The target is a probable 2-phosphosulfolactate phosphatase from bacteria.

Target sequence: MQIDVILTPSELNDINLSGRSATVIDVLRATTTMVTALDAGCRDIIPCPSVEEATRLAETLGRENVILCGERDGNKINGFDLGNSPLEFTEPVVKNKTLLMSTTNGTSVISRAKPATVLSIAGFLNAGAVAGFLTSGGSDILLICSGKLGRFSLEDMLCAGLLAGLVWEANPAAILTDGARMAVSLYKKEGKSLLKAFKQSQHGEYLVSLGYLEDLKYASQLDISRTVPVFKDGRIMKS

Starting nanobody, numbered sequentially along the chain: DVQLQASGGGSVQAGGSLRLSCVASQNVDDFLFMGWYRQVPGSQRERVALILFDLIQYAGSVEGRFTISRDNAKNSIYLQMNNLKPEDSAVYYCRAQDYRVYWGQGTQVTVSS

Predicted complex (target, then binder):
């Protein structure tokens, strides 16, 4: 078993995803929000690469049957029902609804990773469950840090380091690539206080400047969810 | 060179308690993780409890009965085992990992009916 971590989605162009179990990580906030929405009882989530596609699909599925959600530059898209703060995704709001989600990075990364044999969704909320899922699958593992605007993001690599560390613990014979080793080392150095690390990250500072400190606090919680969302046939659902 | 010294095993009746200790030759914060594993003859080692920085995990069979803890001043981790059952009988191993895997010597736990 190989465990690989890539810092940005640009590396996907040079990687054969066939036969691999891939995990998309966008801790602040897309993947954290997806886990939260599924825990709150939404039916499924359709990642949409554009606002236009999300809007068109909403009309096709019936506007009353869906929730348009997502962000551009951190803020709710004009005309959408919800933004991308995980705290907006509560049971009364999302139960039994299909979410049409468009975000700056996370939803497009999922679309680019769909050639993978299995595509799972992770944040710190469900890290232990995802690590167990990846370990039991037995395939080579690719952890995909979504980054921000084509750049490396600290919080995503911290999550990748935790996941790689947990899988490596379960399978000591696993071969870690340089990306995986660096992610594990970063988590060892910075993982003692995730909230502090998020606040010091470039994207974390940006979200705080927009008034989303509580999203950082929420996203820093470890293993409060056993849900492993999986992308299949255009939809993200509980596995 | 890392050394781990596990101790605290012994014999106890069902419902009893034991406390295992593992002393490392260096600061326990220097490892990615430390944990307790157990092995019954003829079986593979199974994870009992794990500390990875802030994350603590237990095997489902021991959750609520066992507690892992850390004392950085003594370079130690502990496993408090309460309400012991005969199926908890095994050799218990302390493990640490950074770039390499380190194992302590086993300590026998025997729980009689």
């Amino acid at each position: 078993m190989q465990i690989d971590v890539i810092l940005t989605p640009s590396e996907l162009n040079d990687i054969n995803l066939s036969g691999r179990s891939a995990t998309v990580i966008d801790v602040l906030r897309a993947t954290t929000t997806m886990v939260t929405a599924l825990d709150a009882g939404c039916r499924d989530i359709i990642p949409c690469p554009s606002v236009e596609e999300a809007t068109r699909l909403a009309e096709t599925l019936g506007r009353e049957n869906v929730i348009l959600c997502g962000e551009r530059d951190g803020n709710k898209i004009n005309g959408f029902d919800l933004g991308n703060s995980p705290l907006e995704f509560t049971e009364p709001v999302v139960k039994n609804k299909t979410l049409l989600m468009s975000t700056t990075n996370g939803t497009s990364v999922i679309s680019r990773a769909k050639p993978a044999t299995v595509l799972s969704i992770a944040g710190f909320l469900n890290a232990g469950a995802v690590a167990g899922f990846l370990t039991s699958g037995g395939s080579d593992i690719l952890l995909i840090c979504s980054g921000k605007l084509g750049r490396f993001s600290l919080e995503d690599m911290l999550c990748a380091g935790l996941l790689a560390g947990l899988v490596w613990e379960a399978n000591p014979a696993a071969i870690l690539t340089d990306g995986a080793r660096m992610a594990v080392s970063l988590y060892k150095k910075e993982g003692k206080s995730l909230l502090k690390a998020f606040k010091q990250s470039q994207h974390g500072e940006y979200l705080v400047s927009l008034g989303y400190l509580e999203d950082l606090k929420y996203a820093s919680q470890l293993d409060i969810s056993r849900t492993v969302p999986v992308f299949k046939d255009g939809r993200i659902m509980k596995s | 060179d890392v050394q781990l010294q596990a101790s605290g095993g012994g014999s106890v009746q069902a419902g009893g308690s034991l406390r295992l200790s593992c002393v490392a030759s260096q600061n326990v914060d220097d490892f990615l993780f430390m944990g307790w594993y157990r092995q019954v003859p003829g079986s593979q080692r199974e994870r009992v409890a794990l500390i990875l920085f802030d994350l603590i995990q237990y095997a489902g069979s021991v959750e609520g009965r066992f507690t892992i803890s850390r004392d950085n001043a003594k370079n130690s981790i502990y496993l408090q085992m309460n309400n012991l059952k005969p199926e908890d009988s095994a050799v218990y191993y302390c493990r640490a990992q950074d770039y390499r895997v380190y194992w302590g010597q086993g300590t026998q736990v025997t729980v009689s009916s």

Every structure and binding outcome here is a computational prediction, not a measurement.

Would L50T be a step backward for this binder? Leu50 sits in CDR2, and its partners are unknown because the starting design cannot be placed reliably on the target. The prediction is more like standing still. The smaller, more polar threonine leaves the pose just as uncertain, and the starting design remains the running best.

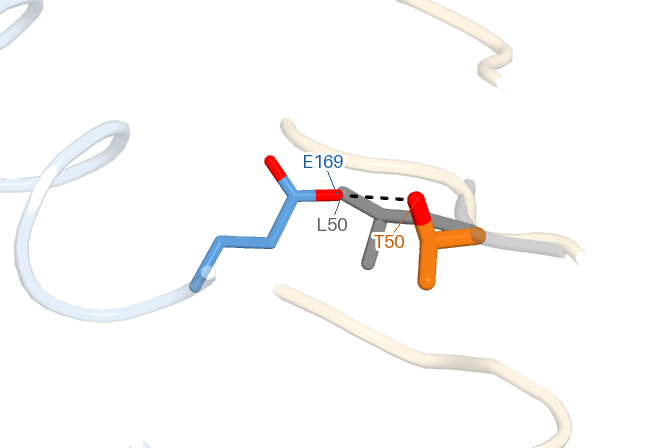
L50T near target Glu169, with the old binder laid onto the new pose, the old side chain in gray, the new one in orange and the target in blue. These views use one predicted model apiece and draw its polar contacts as dashes; the text goes by what most predictions agree on, which may be fewer bonds.

What is the expected effect of L52E, which puts a charge in place of another CDR2 leucine with no dependable contacts? It is expected to diminish binding. The pose stays unresolved, so we can only infer that this position prefers a nonpolar side chain to a carboxylate.

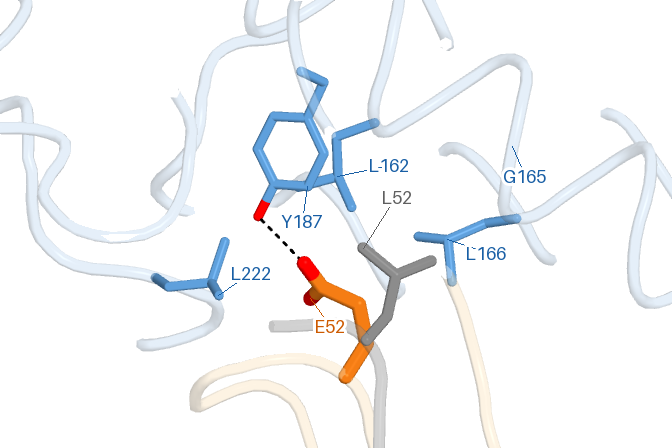
L52E among target Leu162, Gly165, Leu166, Tyr187 and Leu222.

Should L52F, an aromatic replacement for that same leucine, be considered a gain-of-binding variant? No, it is predicted to be neutral, and no convincing pose emerges. Phenylalanine keeps the position hydrophobic, which may be why it is tolerated, but its extra bulk earns nothing. Leu52 stays.

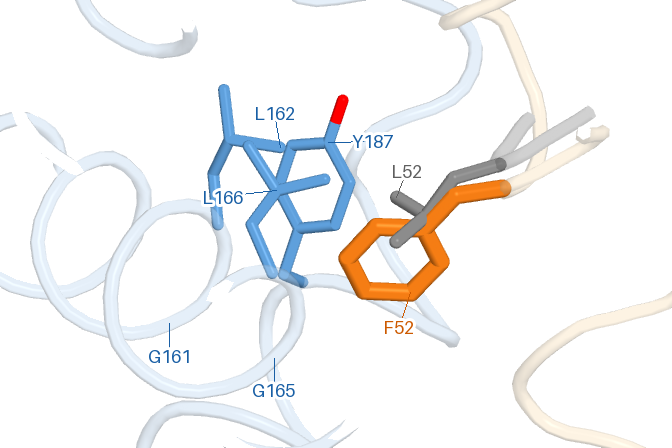
L52F with target Gly161, Leu162, Gly165, Leu166 and Tyr187.

Would R95Q set the binder back? It removes the positive charge of Arg95 in CDR3, whose partners are also unclear at this stage. Yes, predicted binding worsens. The charge or reach of arginine may matter, though there is no trustworthy pose to show how.

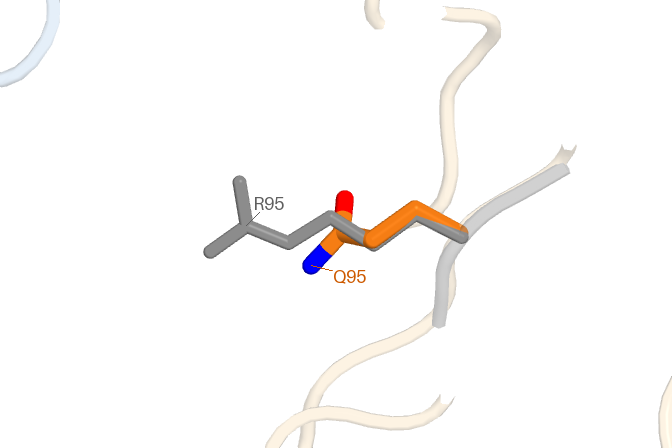
R95Q with the old binder laid onto the new pose and no target residue near enough to draw.

What should we expect from D54E, which lengthens the still unplaced Asp54 of CDR2 by one methylene? It is expected to enhance binding, and it becomes the running best. The binder now has a credible pose, with Glu54 resting against Lys192 in a target loop. Since the charge is unchanged, the added reach is the likely benefit.

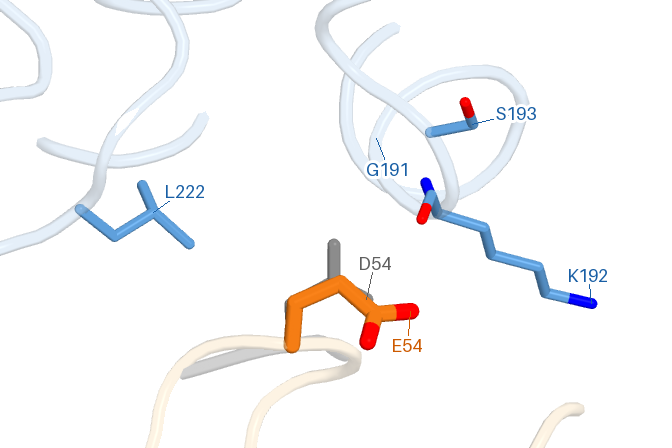
D54E beside target Gly191, Lys192, Ser193 and Leu222.

Does D98S count as a gain in binding? In the running best, Asp98 of CDR3 only grazes the target's Trp168 and Lys188. No, the variant is predicted to lose binding, and its pose becomes uncertain. Such faint contacts do not explain the loss, although the aspartate might help shape CDR3 or complement the nearby lysine.

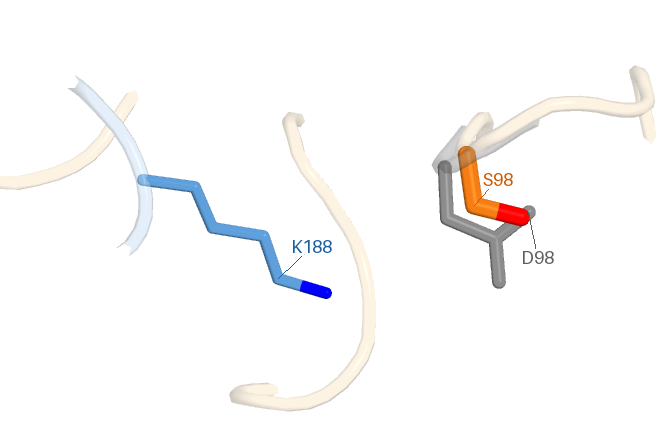
D98S near target Lys188.

Would L32H be a step backward? Leu32, in CDR1, lies against Val184 on a target helix. Yes, and a large one: predicted binding is far worse, and the binder no longer has a reliable placement. A polar imidazole is probably a poor substitute for leucine against this hydrophobic surface.

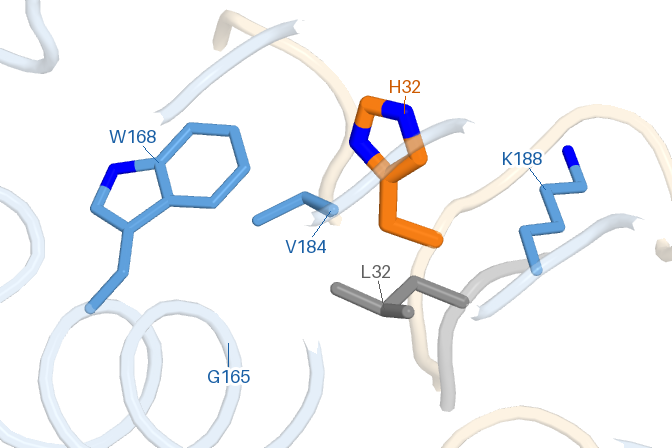
L32H among target Gly165, Trp168, Val184 and Lys188.

How is F31E expected to affect binding, given that Phe31 of CDR1 merely brushes the target's Lys188? It is expected to diminish it. An acid near a lysine sounds attractive, but no dependable pose results. The light contact cannot account for this, and the ring may instead support the binder's own loop.

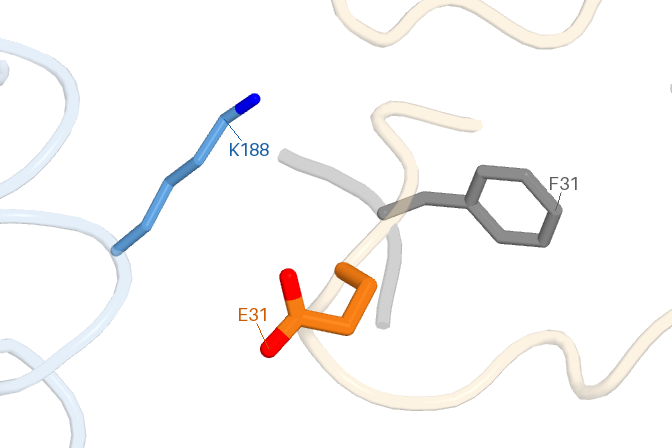
F31E near target Lys188.

Should F33V/Q97Y be considered a gain-of-binding variant? Phe33 in CDR1 leans on the target's Glu169, while Gln97 in CDR3 just reaches the target's Trp168. No, it is predicted to lose binding by a wide margin, and the pose becomes doubtful. Removing the ring at 33 could leave a gap, and adding one at 97 could cause crowding, but this round cannot separate the two.

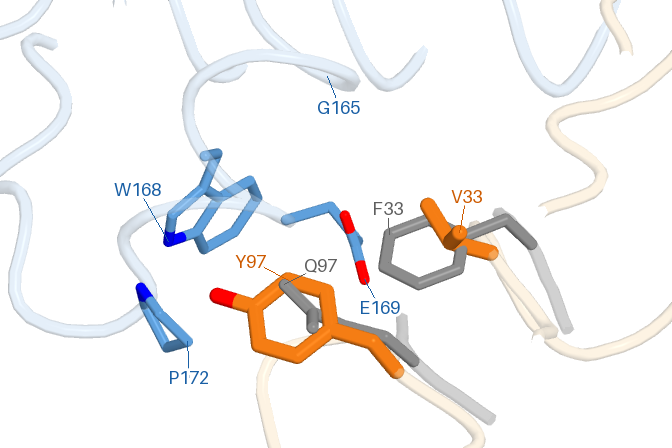
F33V/Q97Y with target Gly165, Trp168, Glu169 and Pro172.

Would D30E/L50R cost the binder ground? Asp30 in CDR1 uses its backbone to hydrogen-bond with the target's Lys188, and Leu50 sits against the target's Glu169. No, predicted binding stays about where it was.

Arg50 forms a salt bridge with Glu169, while Glu30 keeps only a glancing contact with Lys188. Elsewhere, binder Asp29 picks up a backbone hydrogen bond to Lys188 but loses its salt bridge to target Lys192, and binder Tyr37 loses its hydrogen bond to Glu169. The gains and losses plausibly cancel, and the running best still carries only D54E.

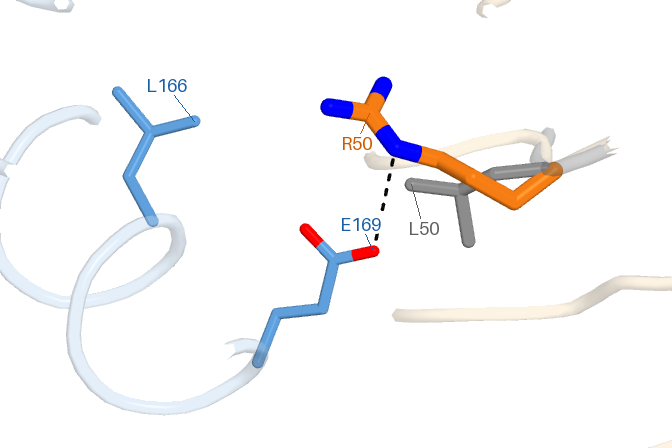
L50R near target Leu166 and Glu169, with the old binder laid onto the new pose.

What is the expected effect of F53G? It removes the side chain of Phe53 in CDR2, which rests on the target's Tyr187, Lys188 and Lys192. It is expected to enhance binding greatly, and it joins D54E in the running best.

Gly53 itself only skims target Tyr187, Gly191 and Lys192, but other binder residues gain packing: Leu32 against target Lys188, and Leu52 against target Gly165 and Leu166. The improvement comes despite the loss of Asp29's salt bridge to Lys192. The ring may have held the binder away from the helical surface, or glycine may allow a more suitable turn in CDR2. A side chain can touch the target and still be in the way.

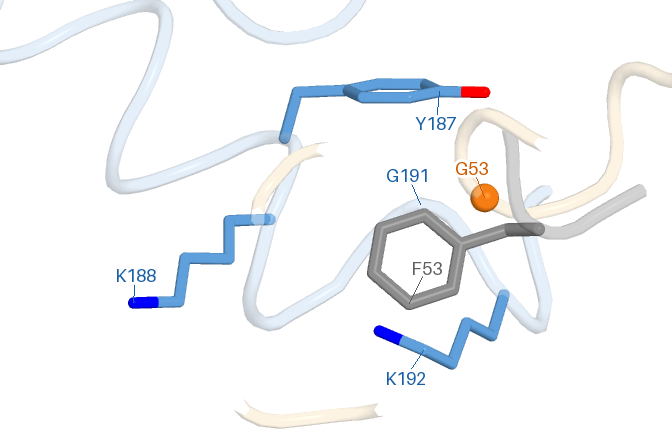
F53G beside target Tyr187, Lys188, Gly191 and Lys192.

Is Y99R a gain-of-binding variant? Tyr99 in CDR3 lies against the target's Trp168 and Arg181 and hydrogen-bonds to its Ser185. No, the computed effect is neutral, so the substitution is not kept. Arg99 hardly reaches Trp168, while the binder's framework Arg47 gains contact with target Glu169. Either the tyrosine's contacts contribute little, or the new packing makes up for them.

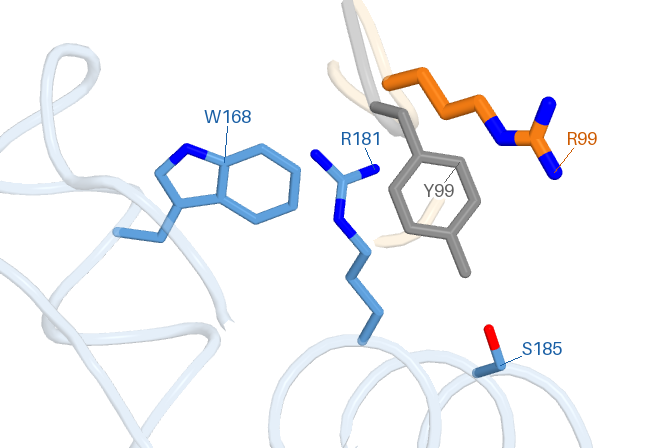
Y99R with target Trp168, Arg181 and Ser185.

Would L55Y/Y99E be a step backward? Leu55 in CDR2 touches the target's Leu162, Leu166, Leu222 and Asp223, and Tyr99 has the contacts just described. No, the prediction is a step forward, and both substitutions enter the running best.

Tyr55 keeps the leucine's partners and adds a hydrogen bond to Asp223, while Glu99 trades the tyrosine's contacts for a salt bridge with Arg181. Binder Gln57 loses its own hydrogen bond to Asp223, and Glu54 shifts its packing from target Ser193 and Leu194 to Leu222. Tyrosine seems suited to a greasy patch with a polar edge, as does an acid to a neighboring arginine, but neither substitution can be credited alone.

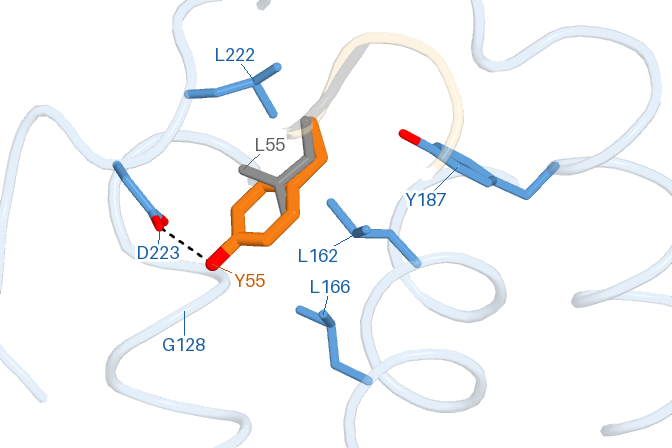
L55Y among target Leu162, Leu166, Tyr187, Leu222 and Asp223.

What is E54Y expected to do? Glu54 now lies against the target's Lys192 and Leu222, hydrogen-bonds to the backbone of its Leu194, and pairs backbone to backbone with its Gly191. The substitution is expected to diminish binding. Tyr54 rests on Gly191 and Lys192 but makes neither hydrogen bond, and binder Leu52 loses contact with target Leu162. Glutamate probably fits this loop in a way that neither a shorter aspartate nor a bulky ring can match.

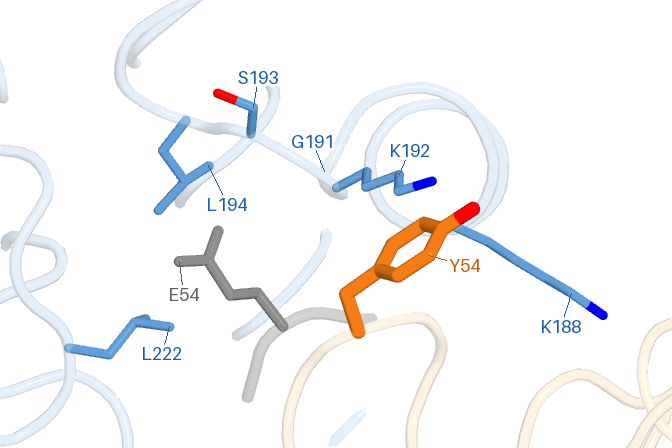
E54Y with target Lys188, Gly191, Lys192, Ser193, Leu194 and Leu222.

Should F31A be counted as a gain, with Phe31 still only brushing the target's Lys188? No, it is predicted to lose binding. Ala31 makes a backbone hydrogen bond to Lys188 as Asp30 loses its own. Binder Asp30 and Phe33 gain other contacts, but Leu32 comes away from target Trp168 and Val184. Since glutamate also fared worse here, Phe31 may hold CDR1 in a shape that presents Leu32 to the target.

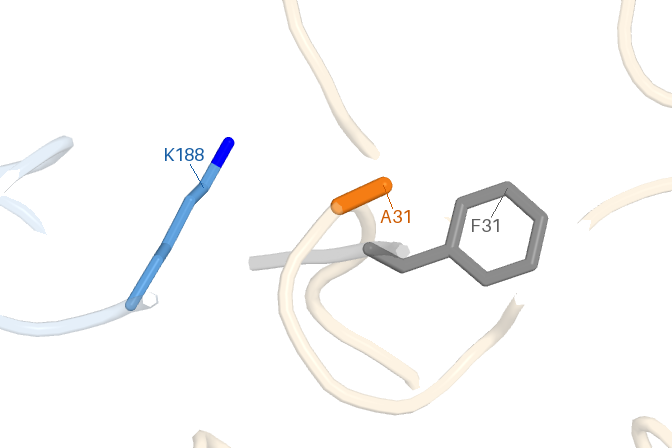
F31A near target Lys188.

Would L52M move the binder backward? Leu52 nestles against the target's Leu162, Leu166 and Tyr187, and its backbone hydrogen-bonds to that tyrosine. No, predicted binding moves forward, giving a new running best. Met52 retains all of those interactions and adds packing against target Gly165. Its flexible, nonpolar chain probably fills the space above the glycine better than a branched leucine. Phenylalanine brought no such gain, though it was tried in the starting design, with Phe53 still next door.

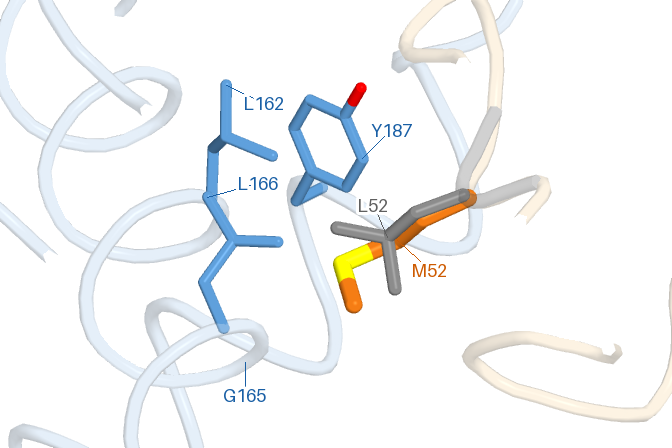
L52M among target Leu162, Gly165, Leu166 and Tyr187.

The best design overall carries L52M/F53G/D54E/L55Y/Y99E. It is predicted to bind far better than the starting nanobody, with a confidently modelled interface.

Final sequence: DVQLQASGGGSVQAGGSLRLSCVASQNVDDFLFMGWYRQVPGSQRERVALIMGEYIQYAGSVEGRFTISRDNAKNSIYLQMNNLKPEDSAVYYCRAQDERVYWGQGTQVTVSS

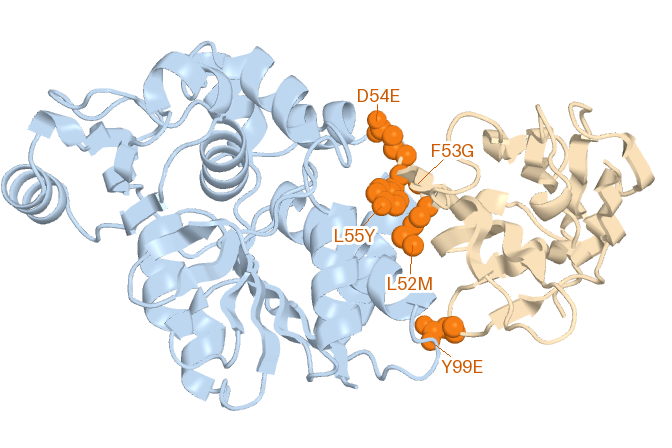
The whole final complex, with the target in pale blue, the binder in pale orange and the side chains that differ from the start as orange spheres.

So what does this target want from a binder? The predictions favor, above all, a CDR2 that fits closely against the target's Leu162, Gly165, Leu166 and Tyr187 and the neighboring loops. That means a flexible hydrophobic residue at binder position 52, glycine at 53, and glutamate at 54 to reach the backbone of target Leu194. Tyrosine at 55 and glutamate at 99 are favored as a pair, although the Glu99 salt bridge is not among the final model's contacts.

In CDR1, the predictions favor keeping Phe31 as a likely support and Leu32 for packing against target Trp168, Val184 and Lys188, while Asp29 and the backbone of Asp30 engage target Lys192 and Lys188, respectively. The target's Glu169 is another hub, with packing from binder Phe33 and Leu50, a hydrogen bond from Tyr37, and salt bridges from Arg47 and Arg95.

The predictions argue against an acid at binder position 52, bulky rings at 53 or 54, histidine at 32, and loss of the ring at 31. They also disfavor R95Q and D98S, each of which removes a CDR3 charge, and the combination F33V/Q97Y.